Target, a cytoplasmic protein from the Bacillus cereus group: MTETIKWIPIEITYKGEQEVEEFKKTIELFNAKKKERASLVEKFKGIQMFMVKKMFDYNGLRDAKSNMALDVYINDYTKNCDVKDIWIMQESMKDLMNTKIDMKRLETEIDALQDKIIKHGWMRYL

Starting design, a 72-residue minibinder: MREELRGIIREIKRLRDELKRTPRGDRERRRRLKEQIDRLALRIKFLVAFIGGDEYDDIIRELDRILREVNQ

A model of the two together, with the target as the first chain:
Amino acid sequence: MTETIKWIPIEITYKGEQEVEEFKKTIELFNAKKKERASLVEKFKGIQMFMVKKMFDYNGLRDAKSNMALDVYINDYTKNCDVKDIWIMQESMKDLMNTKIDMKRLETEIDALQDKIIKHGWMRYL
Amino acid sequence: MREELRGIIREIKRLRDELKRTPRGDRERRRRLKEQIDRLALRIKFLVAFIGGDEYDDIIRELDRILREVNQ
């Protein structure tokens, strides 16, 4: 819906209409996938903050001087929290891991599209 | 960190083996064992999520295999 490229030099036309259309679709898809990945990054951060907040609310916040390793807080929480929190955290963890998988898939797809743009010499139009 | 995760996997395997030896009629003991496994599994996933990227994917795959076995 948002126009992602406002200019394409006319030199592209010498390669024919089919190549211009392929370039346009490639740039459009590249920009759409970058936007989608950015949205997933924000979702990932939100889930992560929720889980950290739940864990620290359980333990009571310790100031920086306690210097306890993060794994100690994680161990205490997972060992001792209420069983309802286990179910909530299992669902949140599932969402977090699925979001990360989608982010990695998109990163690979974005890299492939960028490589295609570079191979065709279109990089200066980004 | 990898050794810590492997230590937790070993404990989950011990609990799985104990669960296999627990009669199906002993519902409360089986419930406690499954809960202990779930808590340790969550610990692994927390550790990977907050410190790891994909370098611990092999551990996550092994964990998921064990959890599927436990839930059969």

The site was a largely helical, methionine-rich surface, engaged mainly by the binder's second helix. Binder Leu42, Phe46, Leu47 and Phe50 covered a hydrophobic patch that included target Met51, Val52, Ile74, Tyr77, Met89 and Met93. Binder Arg39 and Arg43 formed hydrogen bonds beside it, and Ile60, in the binder's third helix, rested on target Met97. All structures and effects on binding described here came from computation, and none was measured experimentally.

Step 1 introduced R43I/K45A into the binder, and the modelled interface deteriorated relative to the start. Binder Arg43 had hydrogen-bonded to target Asn75 and lain against Thr78, whereas isoleucine, with no polar group, kept only the Thr78 contact. Binder Ala45 still touched target Met93, as the lysine had. The lost hydrogen bond was a plausible cause, although the substitutions were not separated.

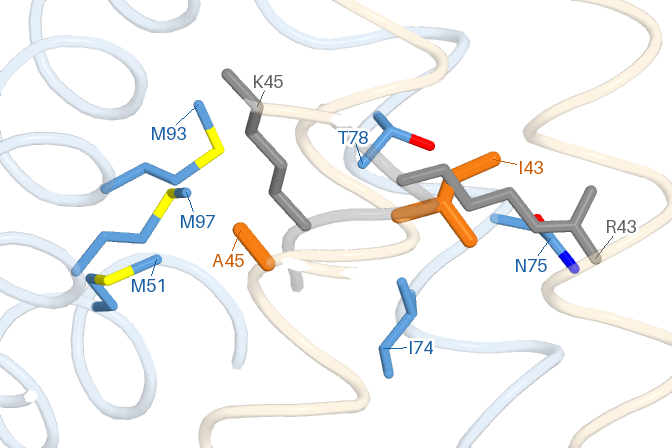
R43I/K45A near target Asn75, Thr78 and Met93, with old side chains in gray, new ones in orange and target residues in blue. The close-ups each come from a single predicted structure, whose polar contacts are dashed; the text follows the consensus of the predictions, so the two can differ.

In step 2, E4M/I51M performed about as well as the starting design in silico. Methionine at binder position 4, in the first helix, removed a negative charge near target Asp71. At binder position 51, it reached target Leu70 and Asp71, where isoleucine had made no lasting contact. These apparent gains brought no net benefit, and the starting design was retained.

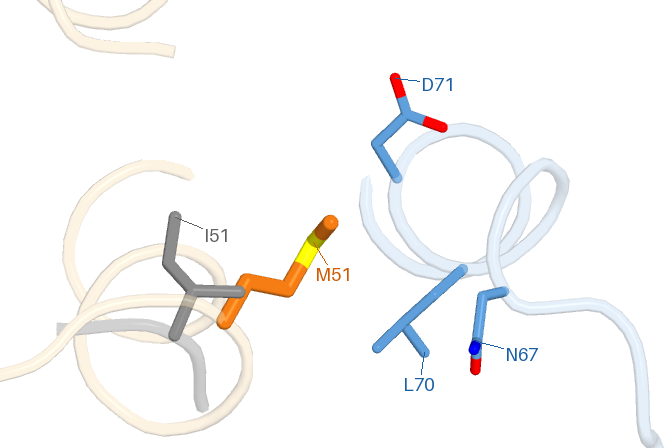
I51M beside target Asn67, Leu70 and Asp71.

Step 3, D38H, made the design more likely to bind, by the model. Asp38, in the binder's second helix, had only grazed target Gln90. Histidine lay against target Trp87 and formed a backbone hydrogen bond with Gln90, to which binder Lys45 now also hydrogen-bonded. An aromatic ring probably suited the tryptophan surface better than a small carboxylate did. This became the best design so far.

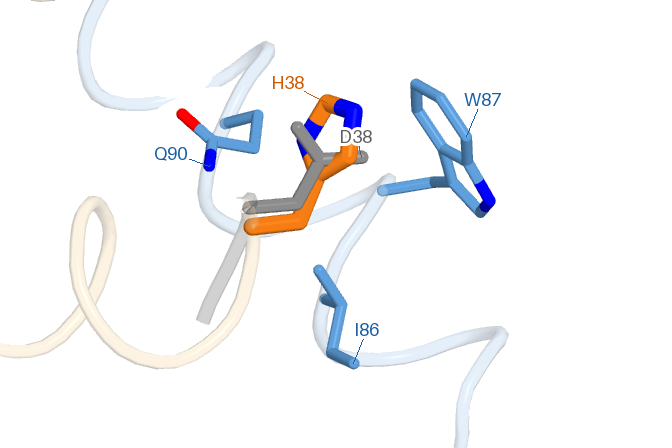
D38H with target Ile86, Trp87 and Gln90.

With E4N/A41G, step 4 underperformed the D38H design in silico. Binder Glu4 had been near target Asp71, and binder Ala41 had brushed target Gln90, but neither replacement made a persistent contact. Farther away, binder Asp57 lost its salt bridge to target Lys104. Glycine may have destabilized the second helix, though its effect was not isolated.

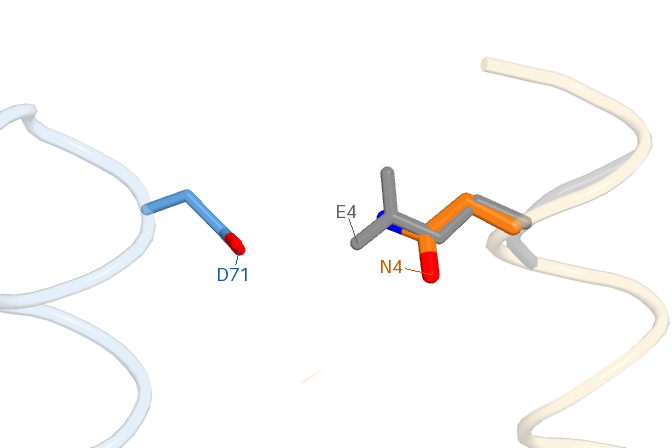
E4N and target Asp71.

Step 5 brought D57P/I60Q into the third helix and left the modelled interface about as good as before. Binder position 57 lost salt bridges to target Lys100 and Lys104, and binder position 60 lost contact with target Met97. Other contacts shifted, with binder His38 leaving target Trp87 while binder Phe46 met target Met93 and binder Leu47 met target Asp71. Either the gains offset the losses, or the lost contacts contributed little here. The pair was not kept.

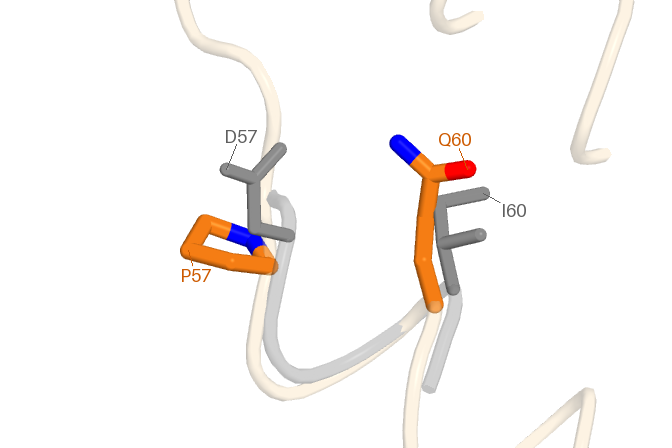
D57P/I60Q, with the old binder superimposed on the new pose and no target residue near enough to be drawn.

The F46L/D57W variant of step 6 outperformed the best design so far in silico. Binder Phe46 had spread across target Met51, Met55, Ile74, Tyr77, Thr78 and Met89, of which the smaller leucine retained Ile74 and Met89. At binder position 57, tryptophan exchanged the salt bridges for packing against target Leu96, Met97 and Lys100. Binder Leu42, Leu47 and Ala49 also gained contacts. Leucine may have let the helix settle better, or tryptophan may have buried useful surface. Both were carried forward with D38H.

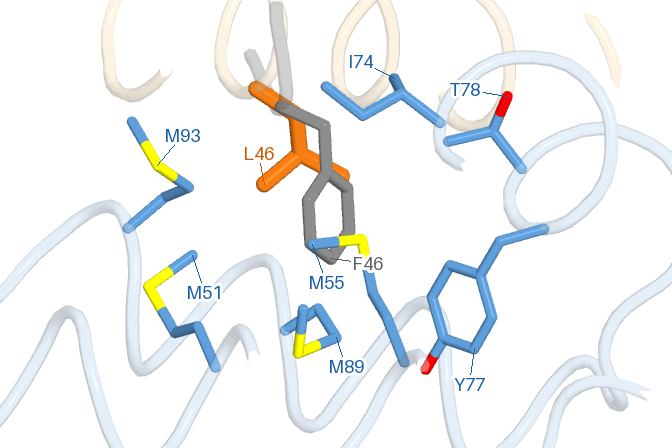
F46L among target Met51, Met55, Ile74, Tyr77 and Met89.

After F50R/I60M in step 7, the design was less likely to bind, by the model. Binder Phe50 had rested on target Gln48, Met51 and Val52, whereas arginine lay against target Leu70 and formed a salt bridge with Asp71. Binder Met60 kept target Met97 and added Met93, but binder Ile51 lost its contacts with target Leu70 and Asp71. The new charge pair may have been poor compensation for the lost hydrophobic packing, although a cost from I60M could not be excluded.

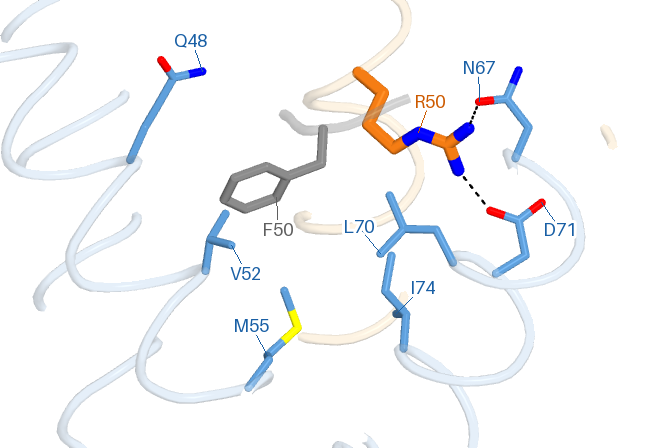
F50R with target Gln48, Val52, Leu70 and Asp71.

Step 8 tested R39I alone, and the modelled interface deteriorated sharply. Binder Arg39 had lain against target Ile86 and hydrogen-bonded to the backbone of target Thr78, Lys79 and Cys81, where a helix ran into a loop. With isoleucine, the binder could not be placed reliably. The end of a helix exposes carbonyl oxygens, so the long, positively charged arginine probably provided an anchor that a hydrocarbon side chain could not.

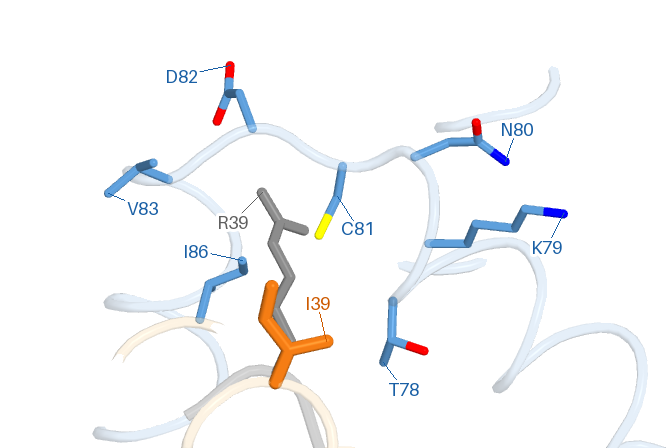
R39I near target Thr78, Lys79, Cys81 and Ile86.

In step 9, I51M/W57N was about as likely to bind, by the model, as the best design so far. Binder Met51 kept contact with target Leu70 and Asp71 but not Ile74. Binder Asn57 gave up the tryptophan's packing against target Leu96, Met97 and Lys100. That packing therefore seemed dispensable, unless I51M made up for it. Neither substitution was adopted.

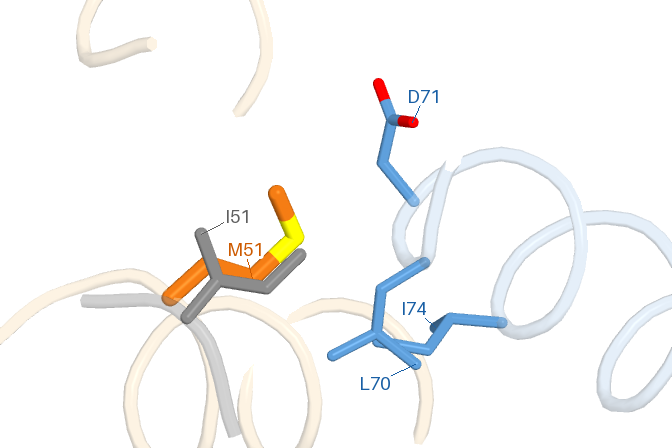
I51M with target Leu70, Asp71 and Ile74.

Step 10 combined R39N/F50W, which underperformed by a wide margin in silico. No dependable bound arrangement emerged, so new contacts could not be assigned. Asparagine was probably too short to replace binder Arg39 at the target backbone. Whether tryptophan could take over from binder Phe50 on target Gln48, Met51 and Val52 remained unresolved.

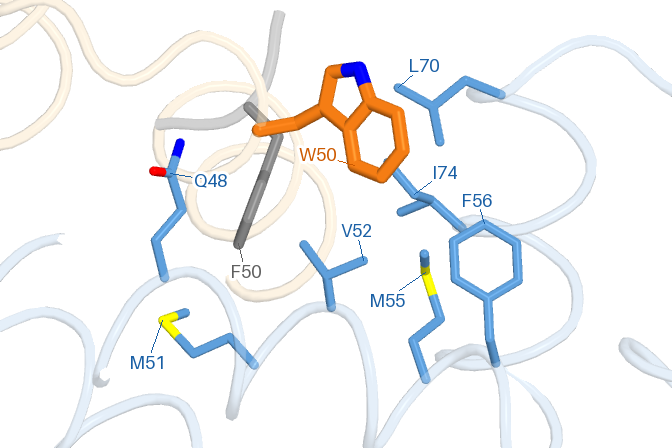
F50W among target Gln48, Met51, Val52 and Met55.

With K45Q/A49L in step 11, the modelled interface improved. Binder Gln45 preserved the lysine's hydrogen bond to target Gln90 and its contact with Met93, without the charge. Binder Ala49 had touched target Met93 and made a backbone hydrogen bond with Gln48, whereas leucine packed against target Gln48, Met51 and Leu96. Binder Leu46 also reached target Tyr77. Better filling of the hydrophobic surface was a plausible explanation, but neither substitution was tested alone. Both entered the best design so far.

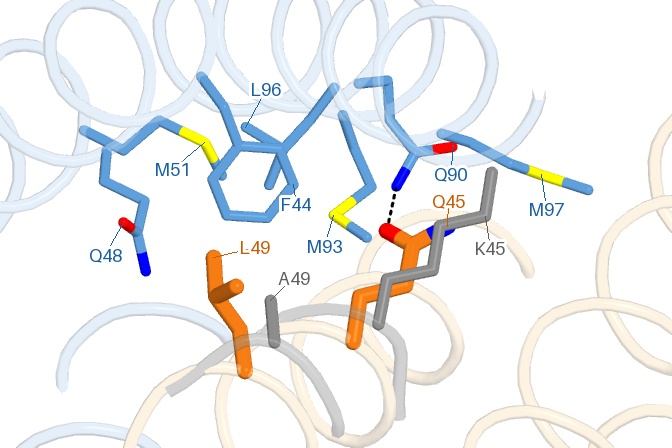
K45Q/A49L with target Gln48, Met51, Gln90, Met93 and Leu96.

Step 12, the reversion W57D, made no appreciable difference in silico. Binder position 57 traded packing against target Met97 and Lys100 for salt bridges with target Lys100 and Lys104, so this edge of the site apparently accepted either chemistry. The result pointed indirectly to F46L as the source of the gain in step 6, although the surrounding sequence had since changed. The binder kept Trp57.

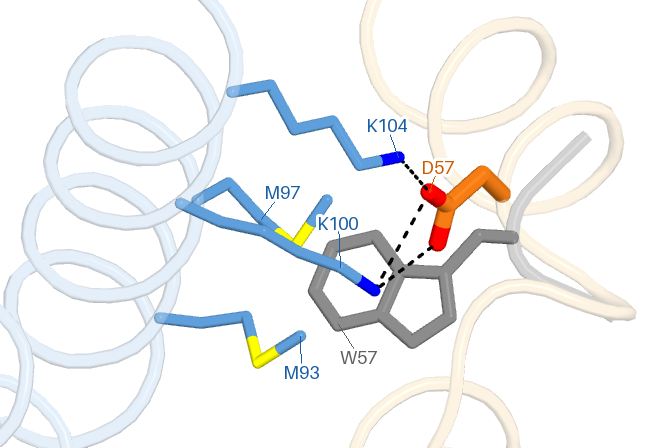
W57D near target Met97, Lys100 and Lys104.

In step 13, R39Q/E55Q left the design less likely to bind, by the model. Binder Gln39 still touched target Ile86 and hydrogen-bonded to the backbone of target Thr78 and Lys79, but no longer to Cys81. Binder position 55, in a loop, had no consistent partner before or after. The contacts suggested that the shorter, neutral glutamine was only a partial stand-in for arginine.

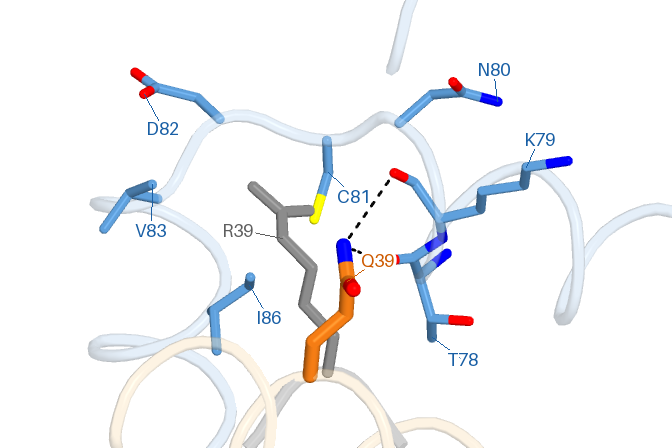
R39Q beside target Thr78, Lys79, Cys81 and Ile86.

Step 14 introduced R39E/R43S, and the modelled interface deteriorated greatly. Binder Glu39 lost the backbone hydrogen bonds and only skimmed target Thr78, Lys79 and Ile86. A carboxylate cannot donate hydrogen bonds and was probably repelled by the carbonyls there. Binder Ser43 hydrogen-bonded to target Thr78 in place of Asn75, a change that may have added to the cost.

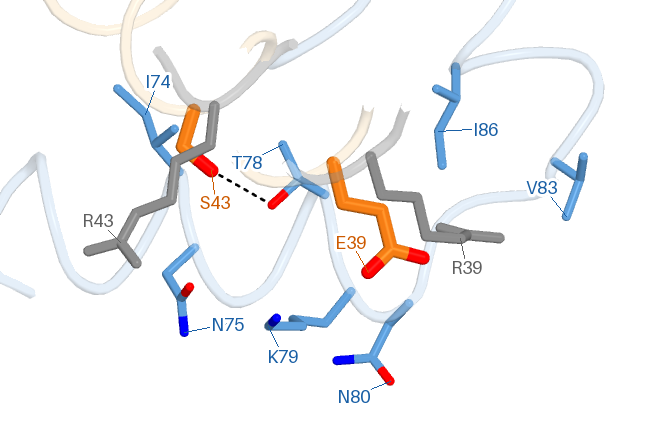
R39E/R43S with target Asn75, Thr78, Lys79 and Ile86.

On its own in step 15, R39Q underperformed the best design so far in silico. Binder Gln39 stayed against target Ile86 but this time made none of the arginine's backbone hydrogen bonds, and binder Gln45 lost its bond to target Gln90. R39Q was thus unfavorable even without E55Q, and its differing contacts in the two variants suggested an unreliable hold on the helix end.

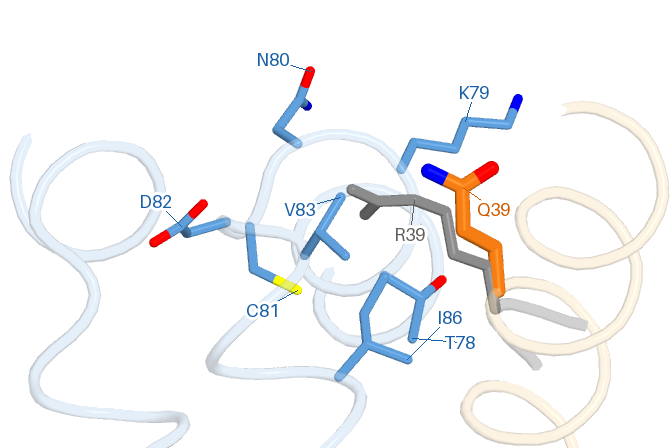
R39Q with target Thr78 through Val83 and Ile86.

Step 16, R39T/R43H, gave a design much less likely to bind, by the model. Binder Thr39 touched target Thr78 without the backbone hydrogen bonds or the Ile86 contact. Binder His43 lay against target Ile74 and Asn75 but made no hydrogen bond. Both side chains probably lacked the reach of arginine, though their shares of the loss could not be separated.

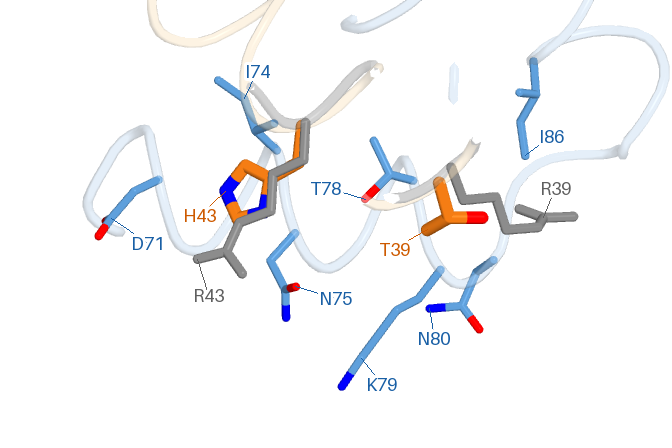
R39T/R43H near target Ile74, Asn75, Thr78 and Ile86.

The best design overall came from step 11 and carried D38H/K45Q/F46L/A49L/D57W. It far outperformed the starting design in silico, and its interface was predicted with confidence.

Final design: MREELRGIIREIKRLRDELKRTPRGDRERRRRLKEQIHRLALRIQLLVLFIGGDEYWDIIRELDRILREVNQ

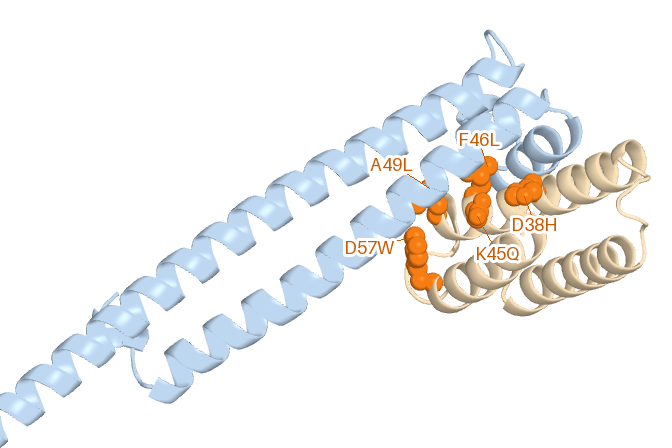
The whole final complex, with the target in pale blue, the binder in pale orange and side chains that differ from the start as orange spheres.

The predictions most clearly favored arginine at binder position 39, donating hydrogen bonds to the backbone of target Thr78, Lys79 and Cys81. They also favored histidine at binder position 38, against target Trp87 and Gln90. Evidence for the rest of the second helix came from paired substitutions. It supported binder Arg43 facing target Asn75 and binder Gln45 facing target Gln90, together with a nonpolar core: binder Leu46 on target Ile74, Tyr77 and Met89, binder Leu49 on target Met51 and Leu96, and binder Phe50 on target Val52 and Met55. Binder Leu42 and Leu47 completed that core but were never varied, while binder position 51 tolerated methionine and position 57 accepted very different side chains.

The predictions argued against replacing binder Arg39 with a shorter polar, hydrophobic or acidic residue. Less certainly, they disfavored removing binder Arg43, placing arginine at binder position 50 or putting glycine in the interface helix.